The site on the archaeal H/ACA RNA-protein complex protein Gar1 posed a mixed chemical problem. Acidic loops lay beside strands bearing arginines, a tyrosine and valines, so an antibody Fv had to accommodate both signs of charge while covering nonpolar surface and pairing with exposed backbone. All structures were computed, and so was each judgement that a mutation raised, lowered or preserved binding; nothing was measured.

Target sequence: MQFLGNVQEVTVDGKLVVRATFTPKPRDRVWDNRKKLIGYIVRIFGPVDSPYVTVEPTGDTSLLSVAGRQVYIDGVDDHGKTKGRGRGDNPLPGMQQRTSSQGL

Starting Fv: VH: EVQLVESGGGLVQPGKSLKLSCEASGFIVRERKLHWVRQAPGRGLESVAYINGILNRIKYADAVKGRFTVSRDNAKNLLFLQMNILKSEDTAMYYCARLGNDSAYWGQGTMVTVSS VL: DIQMTQSPSSLPASLGDRVTINCQASQDTSAPFNWYQQKPGKAPKLLIYYDDELEDGVPSRFSGSGSGRDSSFTISSLESEDIGSYYCQQYHGNMVTFGPGTKLEIK

Predicted starting complex, target first:
């Protein structure tokens, strides 16, 4: 798992804002330090080196307690196969791709 | 254990009002996004309303705007749907739900029938 | 607003058949797809979440996929207990959106 950043705040629409240490991809799963699923990446904006990202939290993520939490992105090797079937488990490439479809 | 229990449904005449209740247990209503979803007999699922816990952000489907109001009682862990100016097309099973991309919790539903 | 379609709307099938139900959203929002089964008189039951993840206790004959605006749901070998209605769903952070449903029946 690669450290993404800390949750800075919860928006009025119930999304999480993270100042990211690298550029993730839309739909990347976001985890806490105990490998609990927190949500998925929605939007990416700002500098390439340190973008802001919005995360759609899971239904099980408490909106009261999530601010300040450290969050992580899983390894690249099983990105399309999150169940760990068949692919190697090599981590993400160095520099991240830009934002793709910036859906909400 | 997460549970949602709806109540307050029944038979009403057009133009009248009903208030539905949803009692939540196993979680705090203020900390979660909650939904009202309805299903007319023989029809599909339709989102009615949404509430964001902390920020009290509420959204309504176009078909119910101005007639329905969501509220909650955080101390009693209750969610409400006040339904005013009821129409025959509001006849449905009404579900209280906690929905996400990785989980779903539904109540049993409460039936609302709007008929003369 | 996001609208969703499902095909087919009604699906008669025989036991042991491989059945596939398709869902399409009106826009690509990067949101993953969920799939629900509903029995008459019951609340919907989550089967598939995040496009292709099985909910705990769901048999492995069920599977899903999602890409862009499209999702598919497959039962590899139909069993009699699989009769019911199936709905795709997306969650966009405020309102949820459901497909119109597919009624699965035994021939």
């Amino acid at each position: 798992m690669q450290f993404l950043g800390n949750v800075q705040e919860v928006t009025v629409d119930g999304k999480l804002v993270v100042r990211a240490t690298f550029t993730p991809k839309p739909r990347d799963r976001v985890w806490d330090n105990r490998k609990k699923l927190i949500g998925y990446i929605v939007r990416i904006f700002g500098p390439v080196d340190s973008p802001y990202v919005t995360v759609e939290p899971t239904g099980d993520t408490s909106l009261l307690s999530v601010a300040g939490r450290q969050v992580y992105i899983d390894g690249v090797d099983d990105h399309g196969k999150t169940k760990g079937r068949g692919r190697g488990d090599n981590p993400l490439p160095g520099m991240q791709q830009r934002t793709s479809s910036q859906g909400l | 254990e997460v549970q949602l229990v709806e109540s307050g449904g029944g038979l009403v005449q057009p133009g009248k009002s009903l208030k539905l209740s949803c009692e939540a247990s196993g979680f705090i209503v203020r900390e979660r996004k909650l939904h009202w979803v309805r299903q007319a007999p023989g029809r599909g699922l339709e989102s009615v309303a949404y509430i964001n816990g902390i920020l009290n952000r509420i959204k309504y489907a176009d078909a119910v705007k101005g007639r329905f109001t969501v509220s909650r009682d955080n101390a009693k862990n209750l969610l409400f749907l006040q339904m005013n100016i009821l129409k025959s097309e509001d006849t449905a099973m009404y579900y209280c739900a906690r929905l996400g991309n990785d989980s779903a919790y539904w109540g049993q539903g409460t039936m609302v029938t709007v008929s003369s | 607003d996001i609208q969703m379609t499902q095909s087919p709307s009604s699906l008669p099938a025989s036991l042991g058949d491989r059945v596939t139900i398709n869902c399409q959203a009106s826009q690509d929002t990067s949101a993953p797809f969920n799939w629900y089964q509903q029995k008459p008189g019951k609340a919907p039951k989550l089967l598939i979440y995040y496009d292709d993840e099985l909910e705990d206790g769901v048999p492995s004959r069920f599977s899903g996929s999602g890409s862009g605006r499209d999702s598919s749901f497959t039962i590899s070998s139909l069993e009699s207990e699989d009769i019911g209605s199936y709905y795709c769903q997306q969650y966009h952070g405020n309102m949820v959106t459901f497909g119109p449903g597919t009624k699965l029946e035994i021939k």

Numbering runs sequentially along each chain. H: and L: mark the binder's heavy and light chains, and unprefixed residues belong to Gar1. In the starting model, the heavy chain met the loops around Asp13 and Asp60, while the light chain faced Arg27, Arg29 and Tyr40. Each round mutated the baseline, the best design so far, which changed only when a variant outranked it.

Round 1 tested H:Glu31Met + L:Tyr91Lys, and predicted binding worsened. H:Glu31 had hydrogen-bonded to Ser62, paired backbones with Leu63 and rested against Leu64, whereas L:Tyr91 only grazed Tyr40 and Glu56. The variant could not be placed reliably. Losing the carboxylate that met Ser62 was a plausible cause, though the lysine could have contributed.

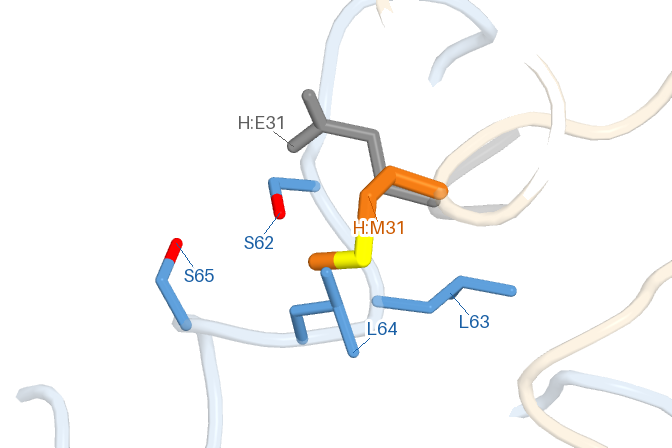
H:Glu31Met near Ser62, Leu63 and Leu64, with the old side chain gray, the new one orange and target residues blue. Each close-up shows one of several predicted models, with close polar atoms joined by dashes; the text counts only contacts that most of the models share.

In round 2, H:Arg32Tyr + L:Phe33Trp + L:His92Tyr + L:Gly93Asp was roughly neutral for computed binding. The tyrosine lay along Gly59 to Ser62, giving up the arginine's hydrogen bonds to the Asp60 and Thr61 backbone. The light-chain positions went from marginal contact to nothing persistent. Added packing may have offset the lost bonds, and the baseline stayed.

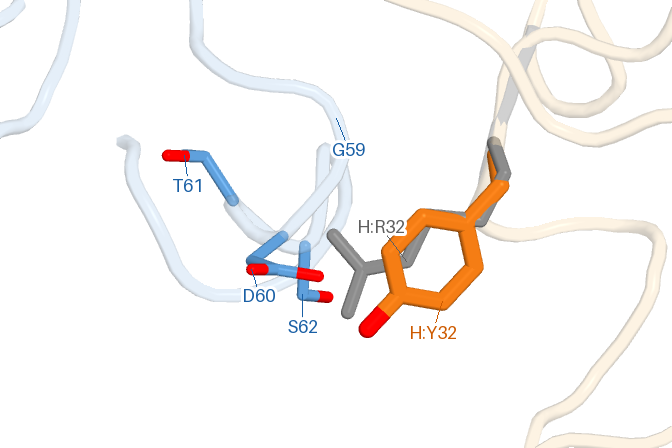
H:Arg32Tyr beside Gly59, Asp60, Thr61 and Ser62.

The round 3 variant, H:Arg57Ile + L:Pro32Gln, was predicted to bind less strongly than the baseline. Isoleucine could not reproduce the salt bridge from H:Arg57 to Asp13, and glutamine put a polar group where proline had leaned on Tyr40. No dependable pose emerged, and either change could have been responsible.

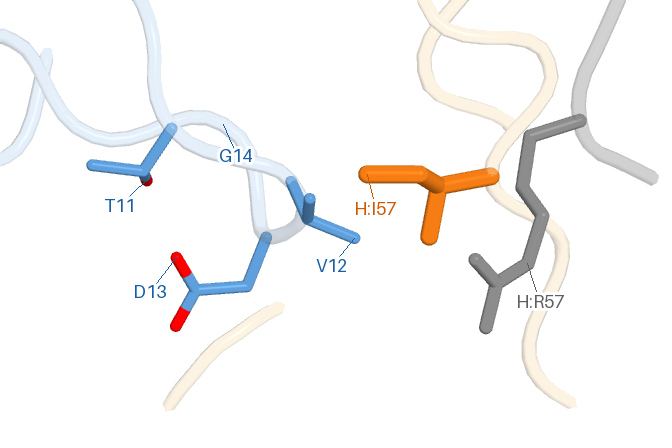
H:Arg57Ile near Val12, Asp13 and Gly14.

In round 4, H:Arg32Tyr + H:Asn52Ile raised predicted binding and became the baseline. The tyrosine again covered Asp60, Thr61 and Ser62. The isoleucine surrendered a hydrogen bond to the Val12 backbone and only brushed its neighbours, but the pose shifted, letting H:Arg57 bond to that backbone and L:Asn94 to the backbone of Asp13. The gain may have come from this reseating, and neither mutation was isolated.

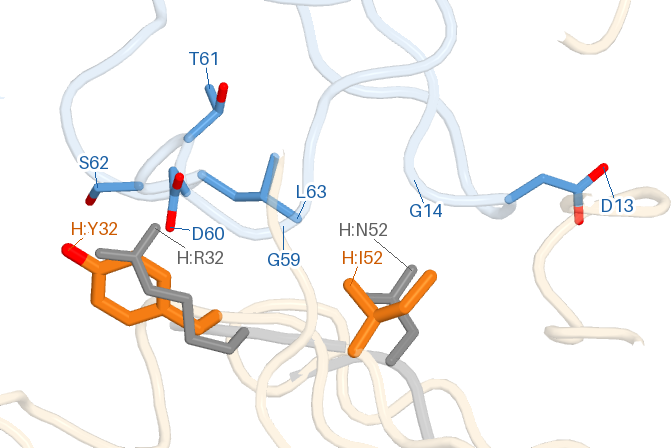
H:Arg32Tyr and H:Asn52Ile with Asp13, Gly14 and the Gly59 to Leu63 stretch.

Round 5 brought H:Glu31Lys + H:Arg98Asn + L:Phe33Arg + L:Tyr49Arg, and predicted binding worsened sharply. The mutations reversed the charge facing Ser62, removed the salt bridge from H:Arg98 to Asp60, and added cations at positions that had grazed Arg27 and Leu37. Poor electrostatic matching might explain why the variant found no convincing placement.

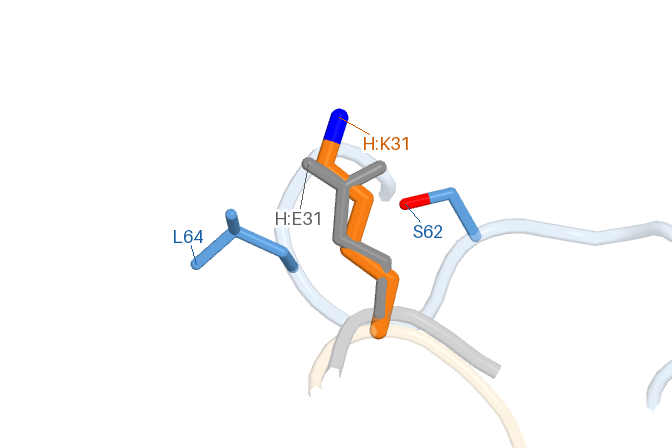
H:Glu31Lys near Ser62 and Leu64.

In round 6, L:Ala31Ser + L:Pro32Leu + L:His92Tyr + L:Asn94Gly was strongly beneficial for computed binding, and all were carried forward. Proline had touched only Tyr40; leucine packed against Arg27 too and made a main-chain hydrogen bond to Tyr40. Unlike proline, leucine has a backbone NH to donate, which made it the likeliest contributor. L:Ser31 stayed peripheral, L:Tyr92 had no lasting contact, and L:Gly94 lost the bond to Asp13. As the pose shifted, H:Lys33 exchanged its Glu56 salt bridge for a bond to the Asp13 backbone, and H:Ile52 settled against Asp13.

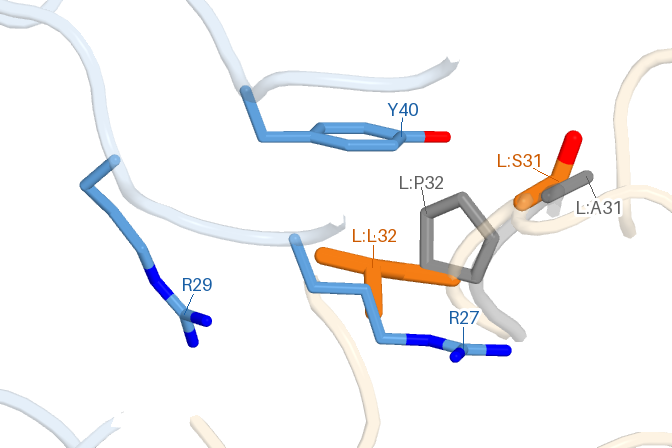
L:Pro32Leu and L:Ala31Ser beside Arg27, Arg29 and Tyr40.

The round 7 variant, H:Glu31Leu + H:Ser103Thr + L:Gly93Asp, was expected to bind far less strongly than the baseline. Leucine could not hydrogen-bond to Ser62, threonine added bulk where H:Ser103 bonded to Asp60, and aspartate placed an acid near Asp13. The pose was unresolved, as with the earlier replacements of H:Glu31.

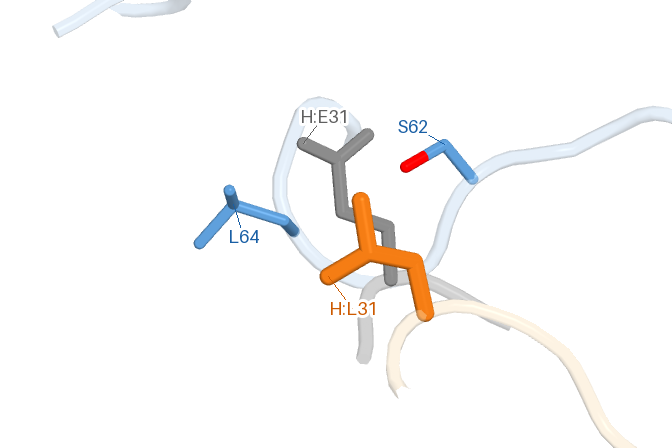
H:Glu31Leu near Ser62 and Leu64.

In round 8, H:Ile54Arg + H:Leu99Gln + L:Ser30Pro + L:Ser31Asn greatly lowered predicted binding. The arginine bonded to the Leu63 backbone but no longer packed on that residue, and the glutamine lost a faint contact with Gly59. L:Pro30 kept Val42 and gained a backbone bond to Arg27, while L:Asn31 remained marginal. The shifted pose broke the L:Asp28 salt bridge to Arg27 and the L:Tyr50 backbone bond to Arg29, losses that perhaps outweighed the new bonds.

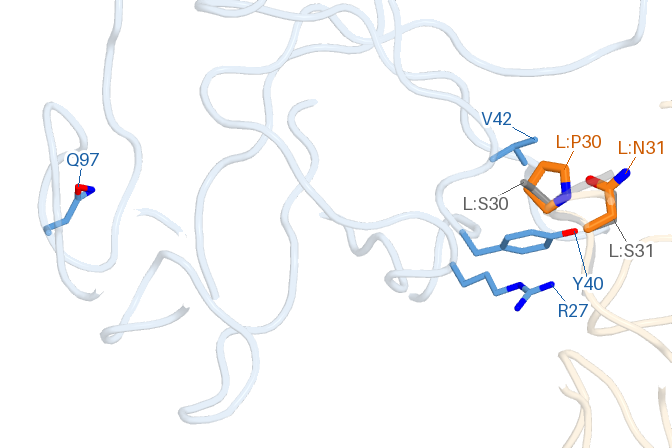
L:Ser30Pro and L:Ser31Asn near Arg27, Tyr40 and Val42.

With H:Gly100Asp + L:Ser30Ala + L:Ser31Asp + L:Leu32Phe in round 9, modelled binding worsened severely. H:Gly100 had sat near Asp60, where another acid could be repelled, and phenylalanine may have crowded the leucine's place between Arg27 and Tyr40. The serines had touched Val42 or skimmed Arg27 and Tyr40. Without a trustworthy pose, these explanations remained conjecture.

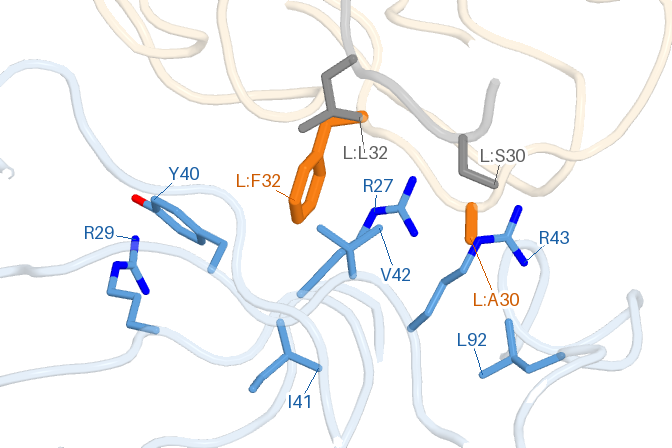
L:Ser30Ala and L:Leu32Phe near Arg27, Tyr40 and Val42.

In round 10, L:Ser30Asn + L:Leu32Pro was highly detrimental to predicted binding. The asparagine reached Pro26 and bonded to the Val42 backbone, but proline lost the Arg27 packing and the main-chain bond to Tyr40. The pose moved, and L:Asp28 and L:Tyr50 lost their bonds to Arg27 and Arg29. This suggested that the leucine helped seat the light chain.

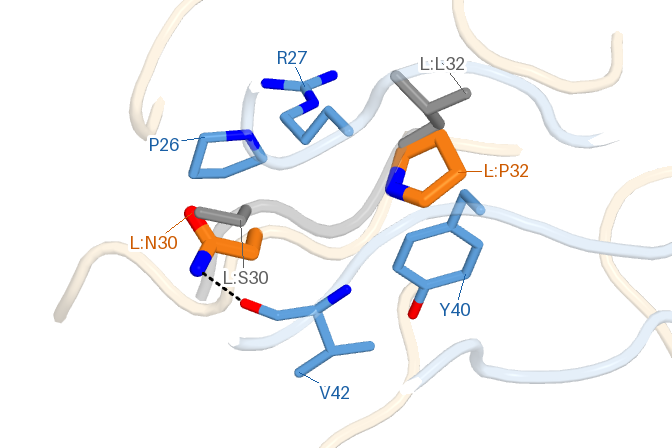
L:Ser30Asn and L:Leu32Pro with Pro26, Arg27, Tyr40 and Val42.

The round 11 variant, H:Lys33Gly + H:Ile54Val + L:Leu32Gly, was computed to bind much less strongly than the baseline. The glycines removed the amine that bonded to the Asp13 backbone and the side chain covering Arg27 and Tyr40, while valine offered less to Leu63 and Leu64. No credible pose remained, presumably because too much had been trimmed.

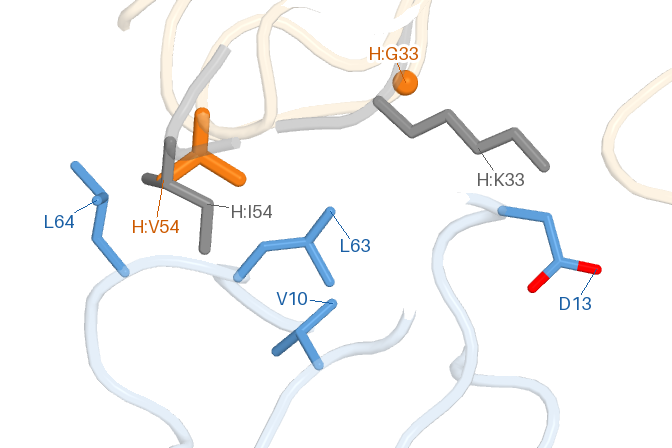
H:Ile54Val and H:Lys33Gly near Val10, Asp13, Leu63 and Leu64.

In round 12, H:Tyr32Phe + H:Leu99Phe + L:Tyr50Phe lowered predicted binding steeply. H:Phe32 still covered the Asp60 loop, and H:Phe99 gained a backbone pairing with Gly59. L:Phe50 kept its packing on Arg29, Leu37 and Tyr40 but lost the main-chain bond to Arg29. That bond did not involve the hydroxyl, and the contacts hardly explained so large a drop.

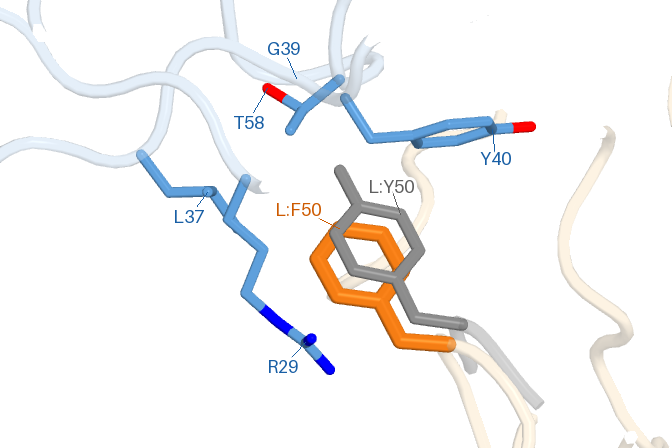
L:Tyr50Phe beside Arg29, Leu37 and Tyr40.

Round 13 combined H:Leu99Phe + L:Leu32Pro + L:Tyr50Pro, and predicted binding worsened greatly. H:Phe99 again paired with Gly59, but L:Pro32 retained only its Tyr40 packing and L:Pro50 only its Arg29 packing. Both lost their main-chain bonds. In the shifted pose, H:Lys33 and H:Arg57 also let go of Asp13 and Val12, so the disturbance apparently spread across the interface.

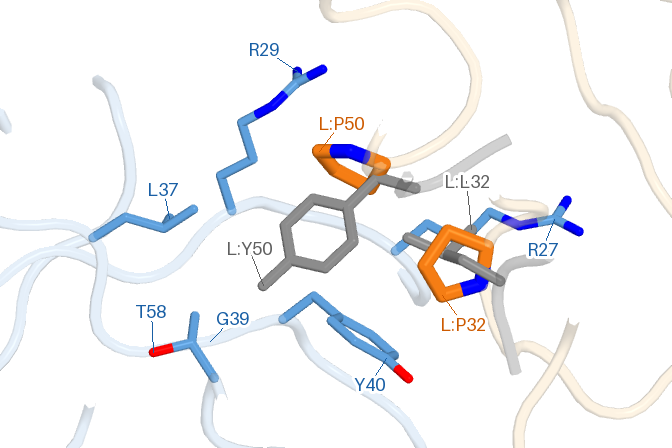
L:Tyr50Pro and L:Leu32Pro near Arg27, Arg29, Leu37 and Tyr40.

In round 14, H:Arg98Trp + L:Ser31Phe + L:Tyr50Phe was very detrimental to computed binding. Tryptophan kept the bond to the Gly59 backbone but replaced the Asp60 salt bridge with packing. L:Phe31 spread over Lys15, Tyr40, Val42 and Glu56, while L:Tyr91 lost Glu56 and L:Phe50 again lacked the Arg29 bond. Extra aromatic surface seemed a poor substitute for these polar partners.

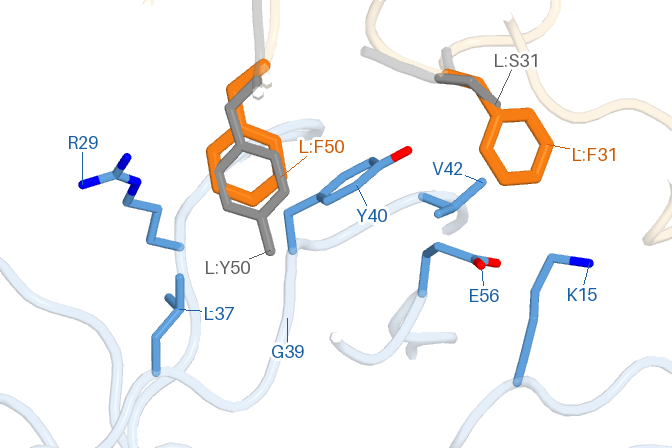
L:Tyr50Phe and L:Ser31Phe with Lys15, Arg29, Tyr40, Val42 and Glu56.

The round 15 variant, H:Ile54Trp + L:Ser30Phe, was predicted to bind far less strongly than the baseline. Large rings replaced the isoleucine against Leu63 and Leu64 and the serine against Val42. Crowding at either site was plausible, but the model gave no firm pose to inspect.

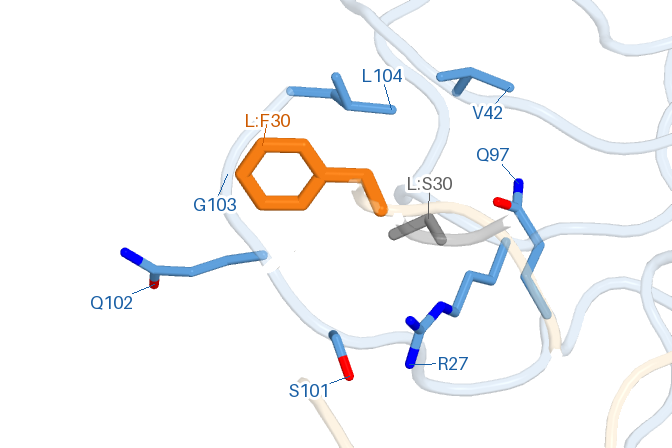
L:Ser30Phe near Arg27 and Val42.

In round 16, H:Ile54Leu + H:Asn56Gly + H:Asn101Asp + L:Leu32Pro sharply lowered modelled binding. The complex could not be positioned with confidence. Position H:54 stayed aliphatic, and H:Asn56 had made no persistent contact. Suspicion fell on the new acid near Glu56 and on proline again displacing the leucine at Arg27 and Tyr40.

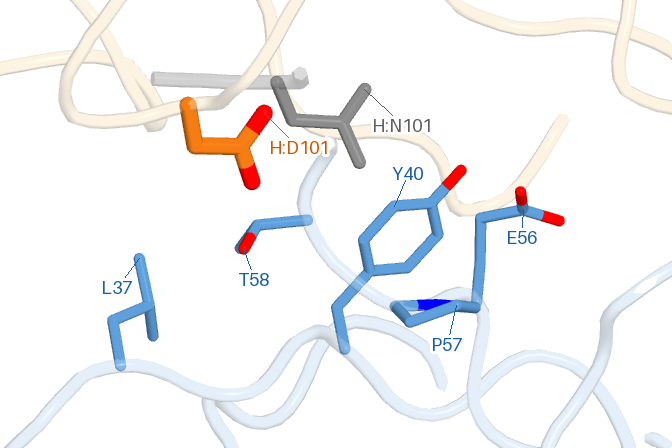
H:Asn101Asp near Tyr40, Glu56 and Thr58.

With H:Ile54Leu + H:Ile58Thr + L:Ser30Asn in round 17, predicted binding improved, and the variant became the baseline. H:Leu54 preserved the packing on Leu63 and Leu64, and position H:58 stayed out of contact. L:Asn30 kept the Val42 packing and added Pro26 and a bond to the Val42 backbone, although H:Arg57 lost its bond to Val12. The asparagine was the most visible gain, though not isolated. Its presence here also pointed to L:Leu32Pro as the liability in round 10.

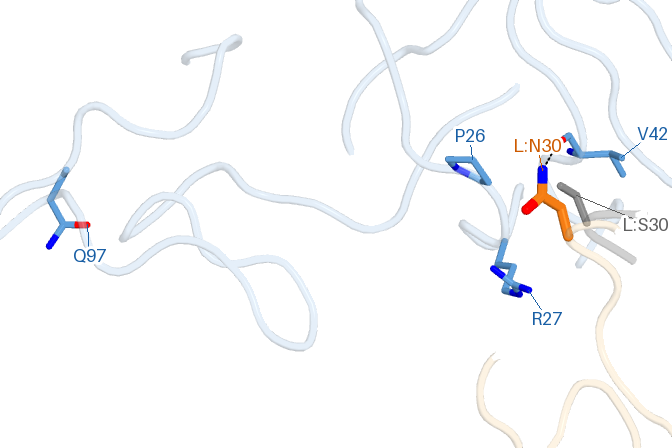
L:Ser30Asn beside Pro26, Arg27 and Val42.

This design, carrying the mutations of rounds 4, 6 and 17, was the best overall, with a confidently modelled interface and predicted binding far above that of the start.

Final Fv: VH: EVQLVESGGGLVQPGKSLKLSCEASGFIVREYKLHWVRQAPGRGLESVAYIIGLLNRTKYADAVKGRFTVSRDNAKNLLFLQMNILKSEDTAMYYCARLGNDSAYWGQGTMVTVSS VL: DIQMTQSPSSLPASLGDRVTINCQASQDTNSLFNWYQQKPGKAPKLLIYYDDELEDGVPSRFSGSGSGRDSSFTISSLESEDIGSYYCQQYYGGMVTFGPGTKLEIK

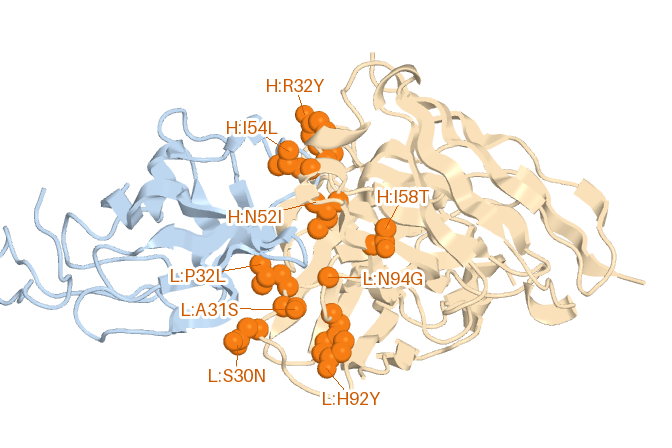
The final complex, with the target pale blue, the binder pale orange and side chains that differ from the start as orange spheres.

The predictions favored a light chain fitted closely around Arg27, Arg29 and Tyr40: leucine at L:32 and tyrosine at L:50, each combining packing with a main-chain hydrogen bond, asparagine at L:30 for the Val42 backbone, and aspartates at L:28 and L:52 opposite the arginines. On the heavy chain they favored glutamate at H:31 for Ser62, tyrosine at H:32 along the Asp60 loop, and leucine or isoleucine at H:54 against Leu63 and Leu64. Lysine at H:33 and isoleucine at H:52 held Asp13, while arginine at H:98 bonded to the Gly59 backbone.

They disfavored variants that replaced H:Glu31, L:Leu32 or L:Tyr50, put large rings at H:54, L:30 or L:31, or added acids at H:100 or H:101 facing the acidic stretch from Glu56 to Asp60. Because mutations always came in groups, these preferences were inferences, best supported where the same position behaved alike across several rounds.